Designing an antibody Fv against Cfp30B

The target is the 27 kDa antigen Cfp30B from Planctomycetota, or possibly one domain of it: MTDQPNPPGNISWVDLTVGGESNAEEVRDFYQQVVGWTHEPVDMGDYQDFCMQSSDGQVVAGICHAQGANADLPTTWLVYITVADIQASIAKCQASGGQVVKPIAKVGGGQFAVLKDPAGAVFAVYQAVS

The starting binder is an antibody Fv: VH: QVQLVQSGAEVKKPGESVKVSCKASGYNINDYLMHWVRQAPGQGLEWMGWILPLLGKIQYNEKFKGRVTITADKSTSTAYMELSSLRSEDTAVYYCARTSDYLSYWGQGTTVTVSS VL: DIQMTQSPSSLSASVGDRVTITCKASQNIYNDFAWYQQKPGKAPKLLISSASNLLSGVPSRFSGSGSGTDFTLTISSLQPEDFATYFCQQRESPGRTFGQGTKVEIK

Here is the predicted structure of the unmutated complex.
């Protein structure tokens, strides 16, 4: 059961950015109680974000503070969909009635952007470092 | 079902490096944290760091930052810990361990002896 | 870093004795706390998670209690196979910190 890299089209990650005056730790605890997740704290310097884990320890999502590059993101779950060419995806998004919510930014080993579809749903696209 | 099998014992001299492997089976290493913990003879347990291959994210114990490199190879289901600039104080058993909620699965340990 | 201090560092007891091991955290860690058992030449084995949750397959003579800063492992009736070193661990901070260990010897 060897996983391949996330090919274009896969949902490669999901996280929630807790915005406004909300407390990311309180939201983390909400999901722990409601769906039985546990967490691993991730050091961000002055604060911690969280990797959320299923009952057997699988990391399934992130819960993050709305700080740094994420300060203006809406409080919603974002799916990250892997794309081959993030510039081309953005261009197709705009040509197809979508919008750019957050332009290309660097993250981990790649780049992402936050987009909105014609129905108003917000999602992210991700391109790994080649 | 979950199994962590580590590389064999190593004898090193001060100033050298060691790279310990931890081959995982029974699960997908991409989606789980893999920790490294060491134990010097007659001493307690000391956390060294973890890797989450999914995000390429790594956390190091500050004590080892700069000397330790933790990596993973998803195609071989193997995690690695490399410790450089070895000293006699680095003589220890090195463990890989995976969480379920806490450190539930442990490798058998790899003895690294640093002597001149 | 959150420091974990175990007491005692070692003890000797007879089969059938009640054994109590304590662990103190340098700051509040709620119930983000575990107990491990380690036999000579072996990797540690998780016994108790979240301060009081006994893992499947661990004998019921083991129990954990406490929250905040003070935690206790109890072995209600010591058995010969319980000869081992016991470690506590916190996970409230991103680093994992272990206690120094308590060696339990059977008389």
């Amino acid at each position: 059961m060897t996983d391949q890299p996330n090919p274009p089209g896969n949902i490669s990650w999901v996280d929630l950015t807790v915005g406004g005056e909300s407390n990311a730790e309180e939201v983390r605890d909400f999901y722990q109680q409601v769906v039985g997740w546990t967490h691993e704290p991730v050091d961000m310097g002055d604060y911690q974000d969280f990797c959320m884990q299923s009952s057997d320890g699988q990391v399934v999502a992130g819960i993050c503070h709305a700080q740094g590059a994420n300060a203006d993101l809406p409080t919603t779950w974002l799916v990250y969909i892997t794309v081959a060419d993030i510039q081309a995806s953005i261009a197709k998004c705009q040509a197809s009635g979508g919008q750019v919510v957050k332009p290309i930014a660097k993250v981990g080993g790649g780049q992402f952007a936050v987009l909105k579809d014609p129905a108003g749903a917000v999602f992210a696209v991700y391109q790994a470092v080649s | 079902q979950v199994q962590l099998v580590q590389s064999g014992a190593e004898v090193k001299k001060p100033g050298e490096s060691v790279k310990v492997s931890c081959k995982a089976s029974g699960y997908n290493i991409n989606d789980y944290l893999m920790h490294w913990v060491r134990q010097a003879p007659g001493q307690g347990l000391e956390w060294m760091g973890w890797i989450l291959p999914l995000l390429g994210k790594i956390q190091y114990n500050e004590k080892f930052k700069g000397r330790v490199t933790i990596t993973a190879d998803k195609s071989t289901s193997t995690a690695y810990m490399e410790l450089s600039s070895l000293r006699s104080e680095d003589t220890a058993v090195y463990y890989c361990a995976r969480t379920s909620d806490y450190l539930s699965y442990w490798g058998q340990g790899t003895t690294v002896t640093v002597s001149s | 870093d959150i420091q974990m201090t175990q007491s005692p560092s070692s003890l000797s007891a007879s089969v059938g004795d009640r054994v109590t091991i304590t662990c103190k955290a340098s700051q509040n860690i709620y119930n983000d706390f575990a107990w491990y058992q380690q036999k000579p030449g072996k990797a540690p084995k998780l016994l108790i998670s979240s301060a009081s949750n006994l893992l499947s397959g661990v004998p019921s003579r083991f129990s954990g209690s406490g929250s905040g800063t003070d935690f206790t492992l109890t072995i209600s009736s010591l058995q010969p196979e319980d000869f081992a070193t016991y470690f506590c661990q916190q996970r409230e901070s991103p680093g994992r910190t272990f206690g120094q260990g308590t060696k339990v010897e059977i008389k």

The site combines target strands bearing W13 and H39 to D43 with a loop that includes D56 to V59. CDR-H1 and CDR-H3 hold the loop, CDR-H2 covers W13, V42 and V59, and CDR-L3 lies along H39 to D43. Binder residues are marked VH or VL and numbered sequentially along each chain; unmarked residues belong to the target.

Nothing here is measured: every structure and effect is a prediction. Each mutant is made from the running best, initially the starting binder, and compared with it. Only improvements are carried forward.

1. The mutant with L to E at VH position 54 and R to L at VL position 96 is predicted to lose much affinity. VH L54 rests against W13, whereas the glutamate only grazes it. VL R96 forms a salt bridge with E40, which leucine cannot replace. Either a lost hydrophobic contact or an unpartnered acid could be responsible.

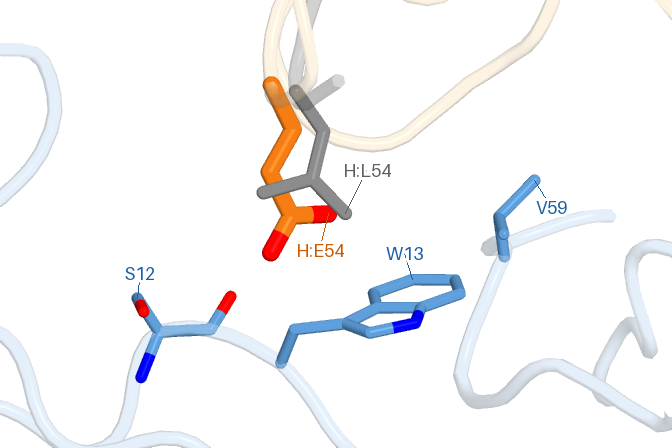
L to E at VH position 54 near target S12, W13 and V59, with the old side chain gray, the new one orange and the target blue. Throughout, dashed lines are the polar contacts of just the one model drawn; the description keeps to bonds found in a majority of the models.

2. Should the binder carry D to G at VH position 31, L to Y at VH position 33 and R to Y at VL position 96, its predicted affinity falls. VH G31 keeps the backbone hydrogen bond with V59 but leaves Q58. VH Y33 reaches beyond E40 to C51, Q53 and V59, and VL Y96 swaps the E40 salt bridge for a hydrogen bond. VH W50 and VH Q59 lose contacts, so the new rings may displace their neighbours.

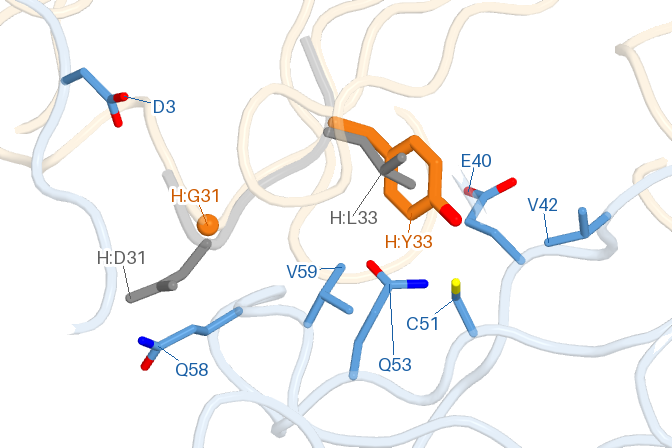
L to Y at VH position 33 and D to G at VH position 31, with target E40, C51, Q53, Q58 and V59.

3. If the binder undergoes R to V at VL position 91 and P to E at VL position 94, the complex is expected to form about as readily. The valine gives up a hydrogen bond to the H39 backbone. The glutamate trades proline's contacts with P41 and Q48 for a like charge beside D43. Both look unfavourable, though a new hydrogen bond from VL R96 to the P41 backbone may compensate. Neither is kept.

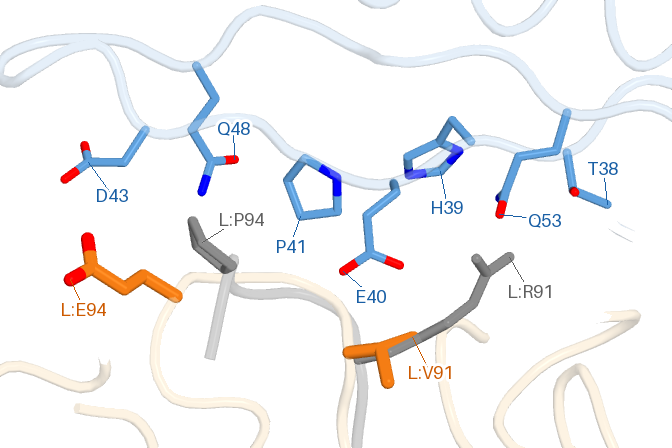
P to E at VL position 94 and R to V at VL position 91, with target H39, P41, D43 and Q48.

4. The mutant with D to Y at VH position 31 and S to Q at VH position 100 gains predicted affinity. VH Y31 meets Q58 and the V59 backbone just as the aspartate does. VH Q100 stays against D56, exchanging a backbone hydrogen bond with G57 for a bond to the S55 backbone. Removing negative charge near an acidic target may help, but the pair cannot be separated here. This becomes the running best.

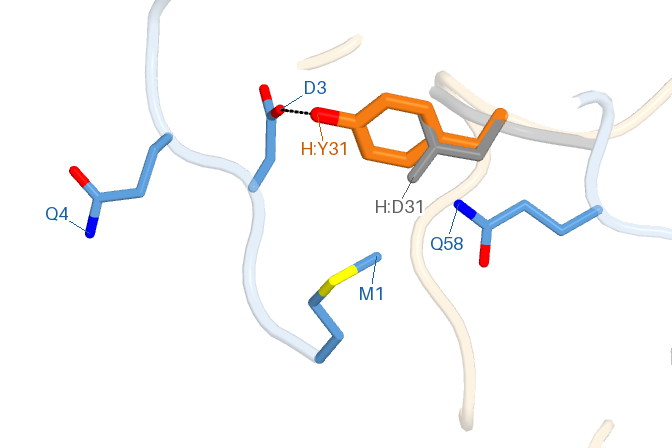
D to Y at VH position 31, with target D3, Q4 and Q58.

5. Should the binder carry P to A at VL position 94, its affinity is predicted to rise. Alanine retains proline's contacts with P41, V42 and D43, and its backbone now hydrogen bonds to Q48. Unlike proline, it has a backbone NH to donate, and its small side chain adds no charge beside D43, which plausibly explains the gain. The mutation joins the running best.

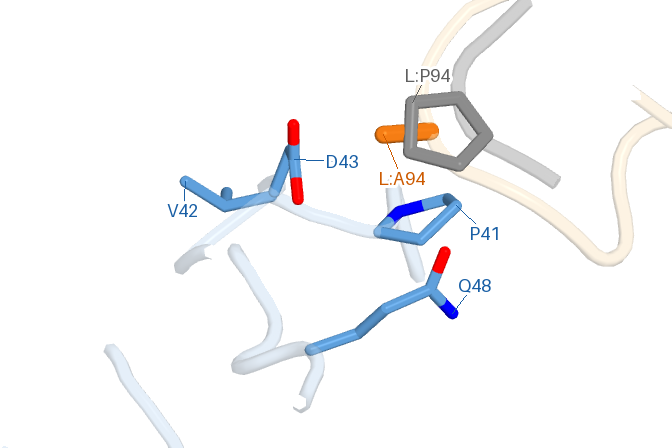
P to A at VL position 94, with target P41, V42, D43 and Q48.

6. If the binder undergoes Y to H at VH position 31, W to Y at VH position 50 and L to F at VH position 55, the modelled complex forms less readily. VH H31 preserves the existing contacts. VH Y50 leaves V42 for E40 and the P41 backbone, while VH F55 adds Y126 to its contact with W13. Losing tryptophan's cover over hydrophobic V42 is one possible cause.

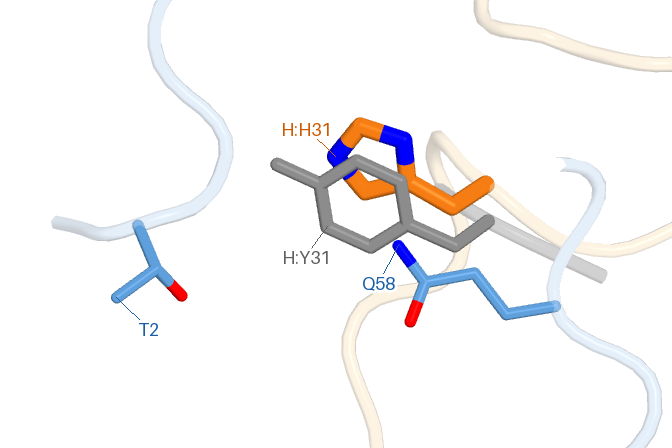
Y to H at VH position 31, with target T2 and Q58.

7. The mutant with L to F at VH position 54 keeps roughly the same predicted affinity. The ring lies against W13, as leucine does, and also reaches V59. Leucine apparently supplies enough hydrophobic surface already, and it stays.

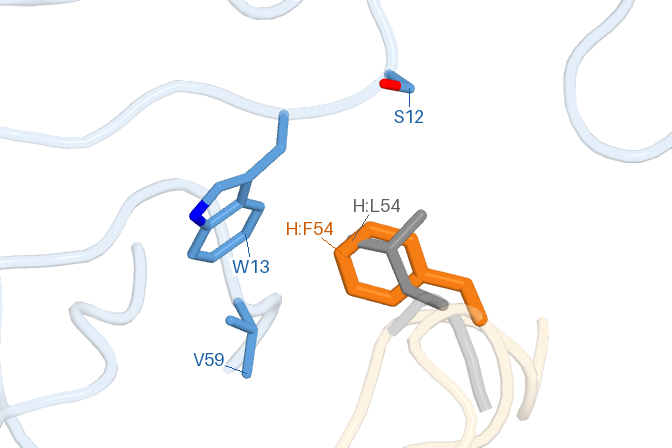
L to F at VH position 54, with target S12, W13 and V59.

8. Should the binder carry L to Y at VH position 54, its computed affinity holds steady. Tyrosine leaves W13 for S12 and N6, hydrogen bonding to the latter. The new contacts may simply offset the old one, and leucine again stays.

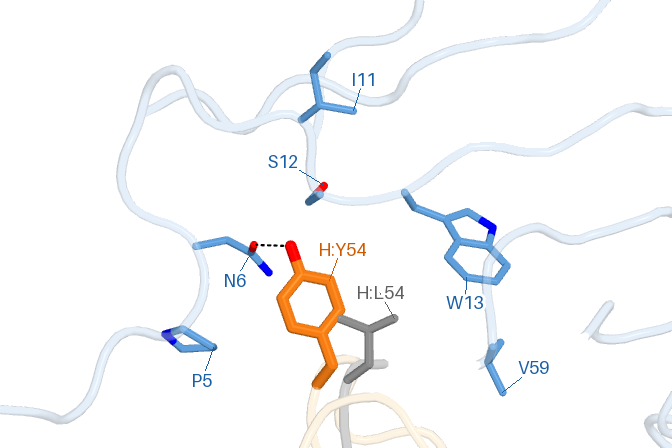
L to Y at VH position 54, with target N6, S12 and W13.

9. If the binder undergoes Y to N at VH position 32, Q to F at VH position 59 and R to F at VL position 91, the complex is predicted to form far less readily. In the running best, VH Y32 hydrogen bonds to D56 and lies along D56 to Q58, while VH Q59 and VL R91 bond to the backbones of D43 and H39. Asparagine is much shorter than tyrosine, and phenylalanine has no polar group. The mutant's placement is too uncertain to read contacts from, so blaming these bonds remains an inference.

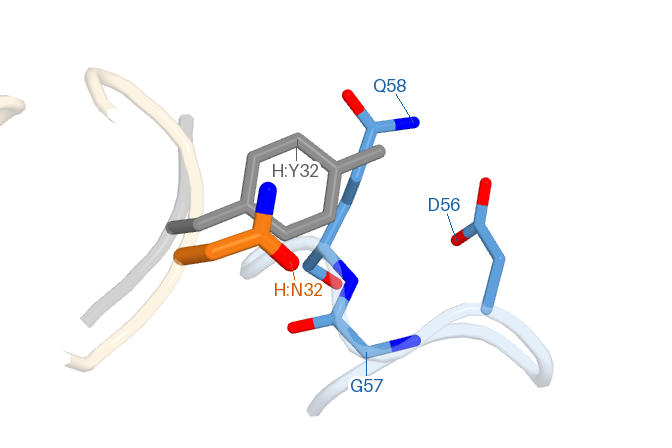
Y to N at VH position 32, with target D56, G57 and Q58.

10. The mutant with N to Y at VH position 30, L to I at VH position 33 and K to L at VH position 57 is predicted to gain affinity. VH N30 has no lasting contact, but tyrosine reaches P5 and hydrogen bonds to N6. VH I33 adds V59 to the E40 contact, and VH L57 settles against V42, which lysine only brushes. Framework VH K74 also meets P5. The broader nonpolar contact probably helps, and all three mutations enter the running best.

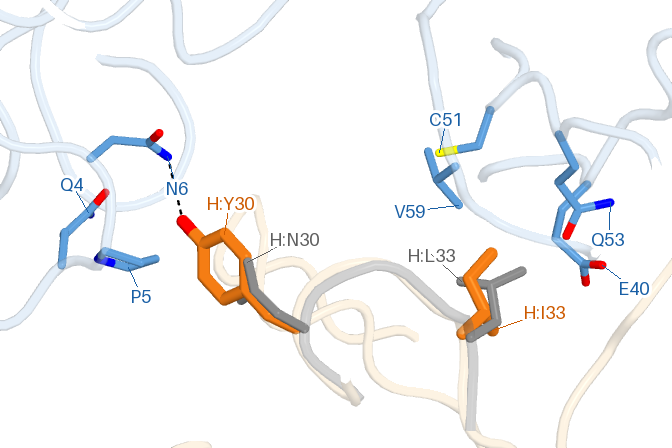
L to I at VH position 33 and N to Y at VH position 30, with target P5, N6, E40 and V59.

11. Should the binder carry D to N at VH position 101, its expected affinity is essentially unchanged. Both side chains sit against T38, suggesting that charge matters little here. Aspartate remains.

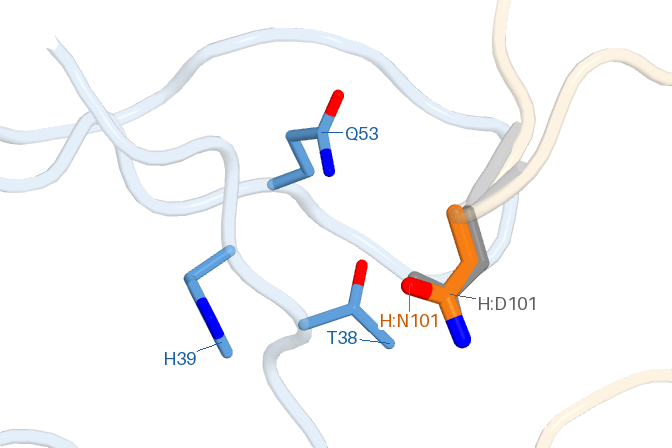
D to N at VH position 101, with target T38, H39 and Q53.

12. If the binder undergoes R to K at VL position 91, the complex is predicted to form about as readily. Lysine keeps the hydrogen bond to the H39 backbone but loses arginine's packing against H39 and P41. That packing seems dispensable, though arginine is retained.

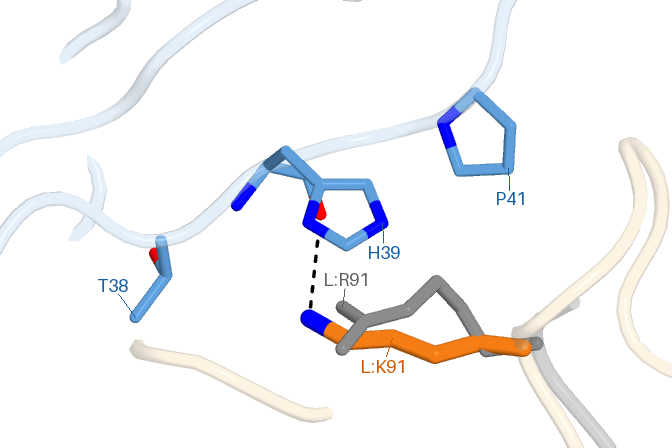
R to K at VL position 91, with target T38, H39 and P41.

13. The mutant with I to V at VH position 33, P to L at VH position 53 and L to K at VH position 57 roughly keeps its predicted affinity. The shorter valine only skims E40 and V59, neither residue at VH position 53 holds the target, and lysine this time maintains the V42 contact. A new hydrogen bond from VH H35 to E40 may compensate for looser packing. None is carried forward.

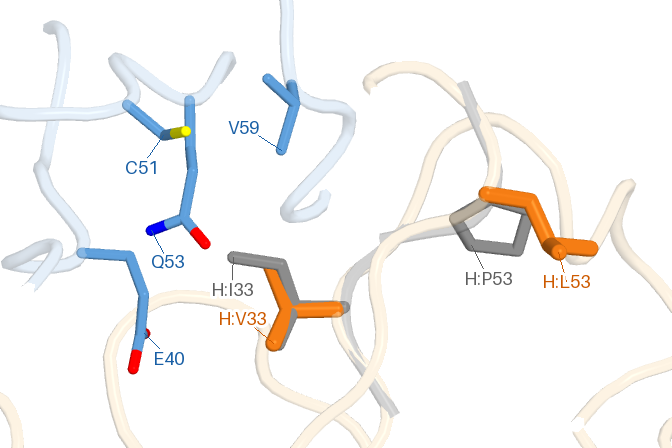
I to V at VH position 33 and P to L at VH position 53, with target E40, Q53 and V59.

14. Should the binder carry Q to S at VH position 100, its predicted affinity holds steady. Serine still touches D56 but loses the bond to the S55 backbone. This reversal points to VH position 31 as the likelier source of the gain in mutant 4. Glutamine stays.

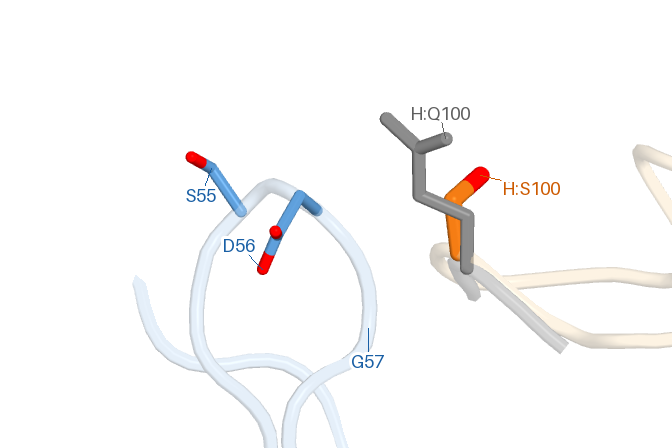
Q to S at VH position 100, with target S55, D56 and G57.

15. If the binder undergoes Y to Q at VH position 31, the modelled complex forms about as readily. Glutamine keeps the Q58 contact and V59 backbone bond, and adds a hydrogen bond to Q58. A ring therefore seems unnecessary, and shedding the original aspartate may be what counts. Tyrosine remains.

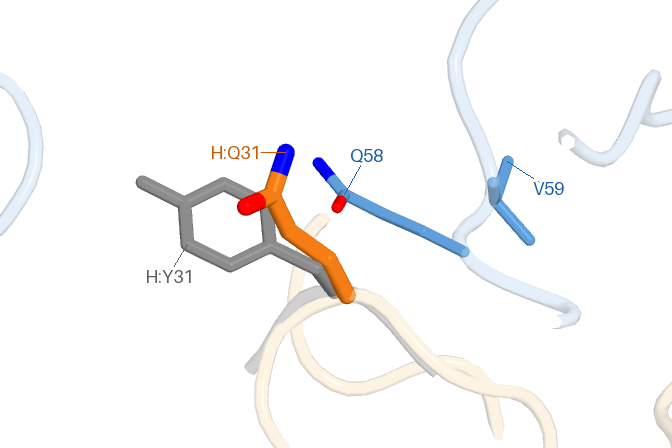
Y to Q at VH position 31, with target Q58 and V59.

16. The mutant with S to K at VL position 93 shows no clear change in predicted affinity. Both residues sit at the fringe of P41 and Q48, and the added charge finds no partner. VL A94 slips off V42 without evident cost. Serine is kept.

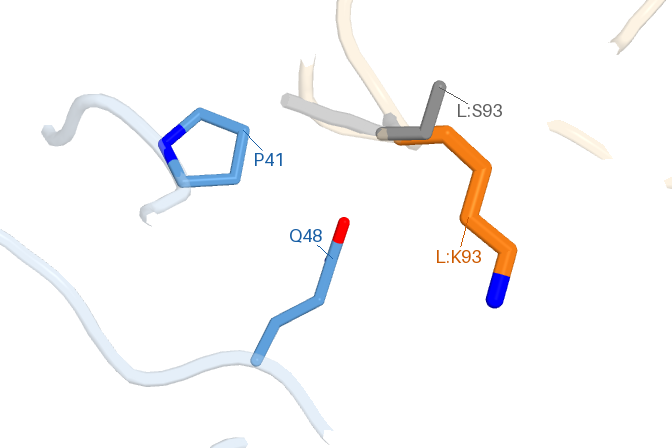
S to K at VL position 93, with target P41 and Q48.

The overall best is mutant 10, which combines VH Y30, Y31, I33, L57 and Q100 with VL A94. It is confidently modelled and predicted to bind far better than the starting binder: VH: QVQLVQSGAEVKKPGESVKVSCKASGYNIYYYIMHWVRQAPGQGLEWMGWILPLLGLIQYNEKFKGRVTITADKSTSTAYMELSSLRSEDTAVYYCARTQDYLSYWGQGTTVTVSS VL: DIQMTQSPSSLSASVGDRVTITCKASQNIYNDFAWYQQKPGKAPKLLISSASNLLSGVPSRFSGSGSGTDFTLTISSLQPEDFATYFCQQRESAGRTFGQGTKVEIK

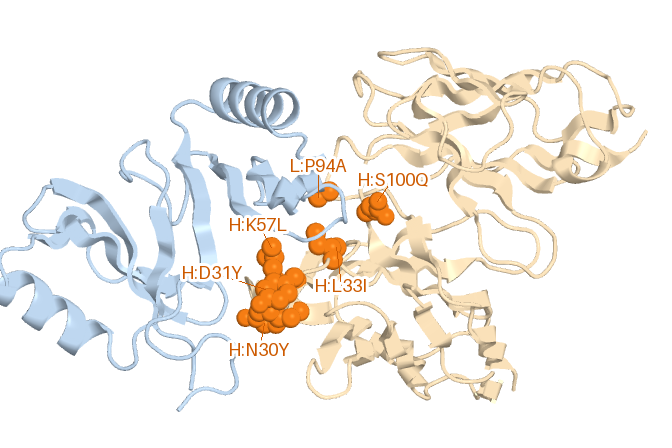
The whole final complex, with the target pale blue, the binder pale orange and side chains that differ from the start as orange spheres.

The predictions favour a binder that grips both the D56 to V59 loop and the H39 to D43 strand. At the loop, they favour VH Y32 and VH R98 hydrogen bonding to D56, and a neutral tyrosine or glutamine at VH position 31. Along the strand, they favour VL R96 paired with E40, VH W50 over V42, VH Q59 bonded to the D43 backbone, and small VL A94 with its backbone free to bond to Q48. Around these, the best design places VH Y30 against P5 and N6, and aliphatic side chains at VH positions 33, 54, 55 and 57 against V59, W13 and V42. VH positions 100 and 101 and VL positions 91 and 93 tolerate the alternatives seen in the neutral mutants.

The changes to avoid are an acid beside W13, loss of the E40 salt bridge, a bulky ring at VH position 33, and replacement of VH Y32, VH W50 or VH Q59. Each appears only alongside other mutations, so these are cautions drawn from combined predictions.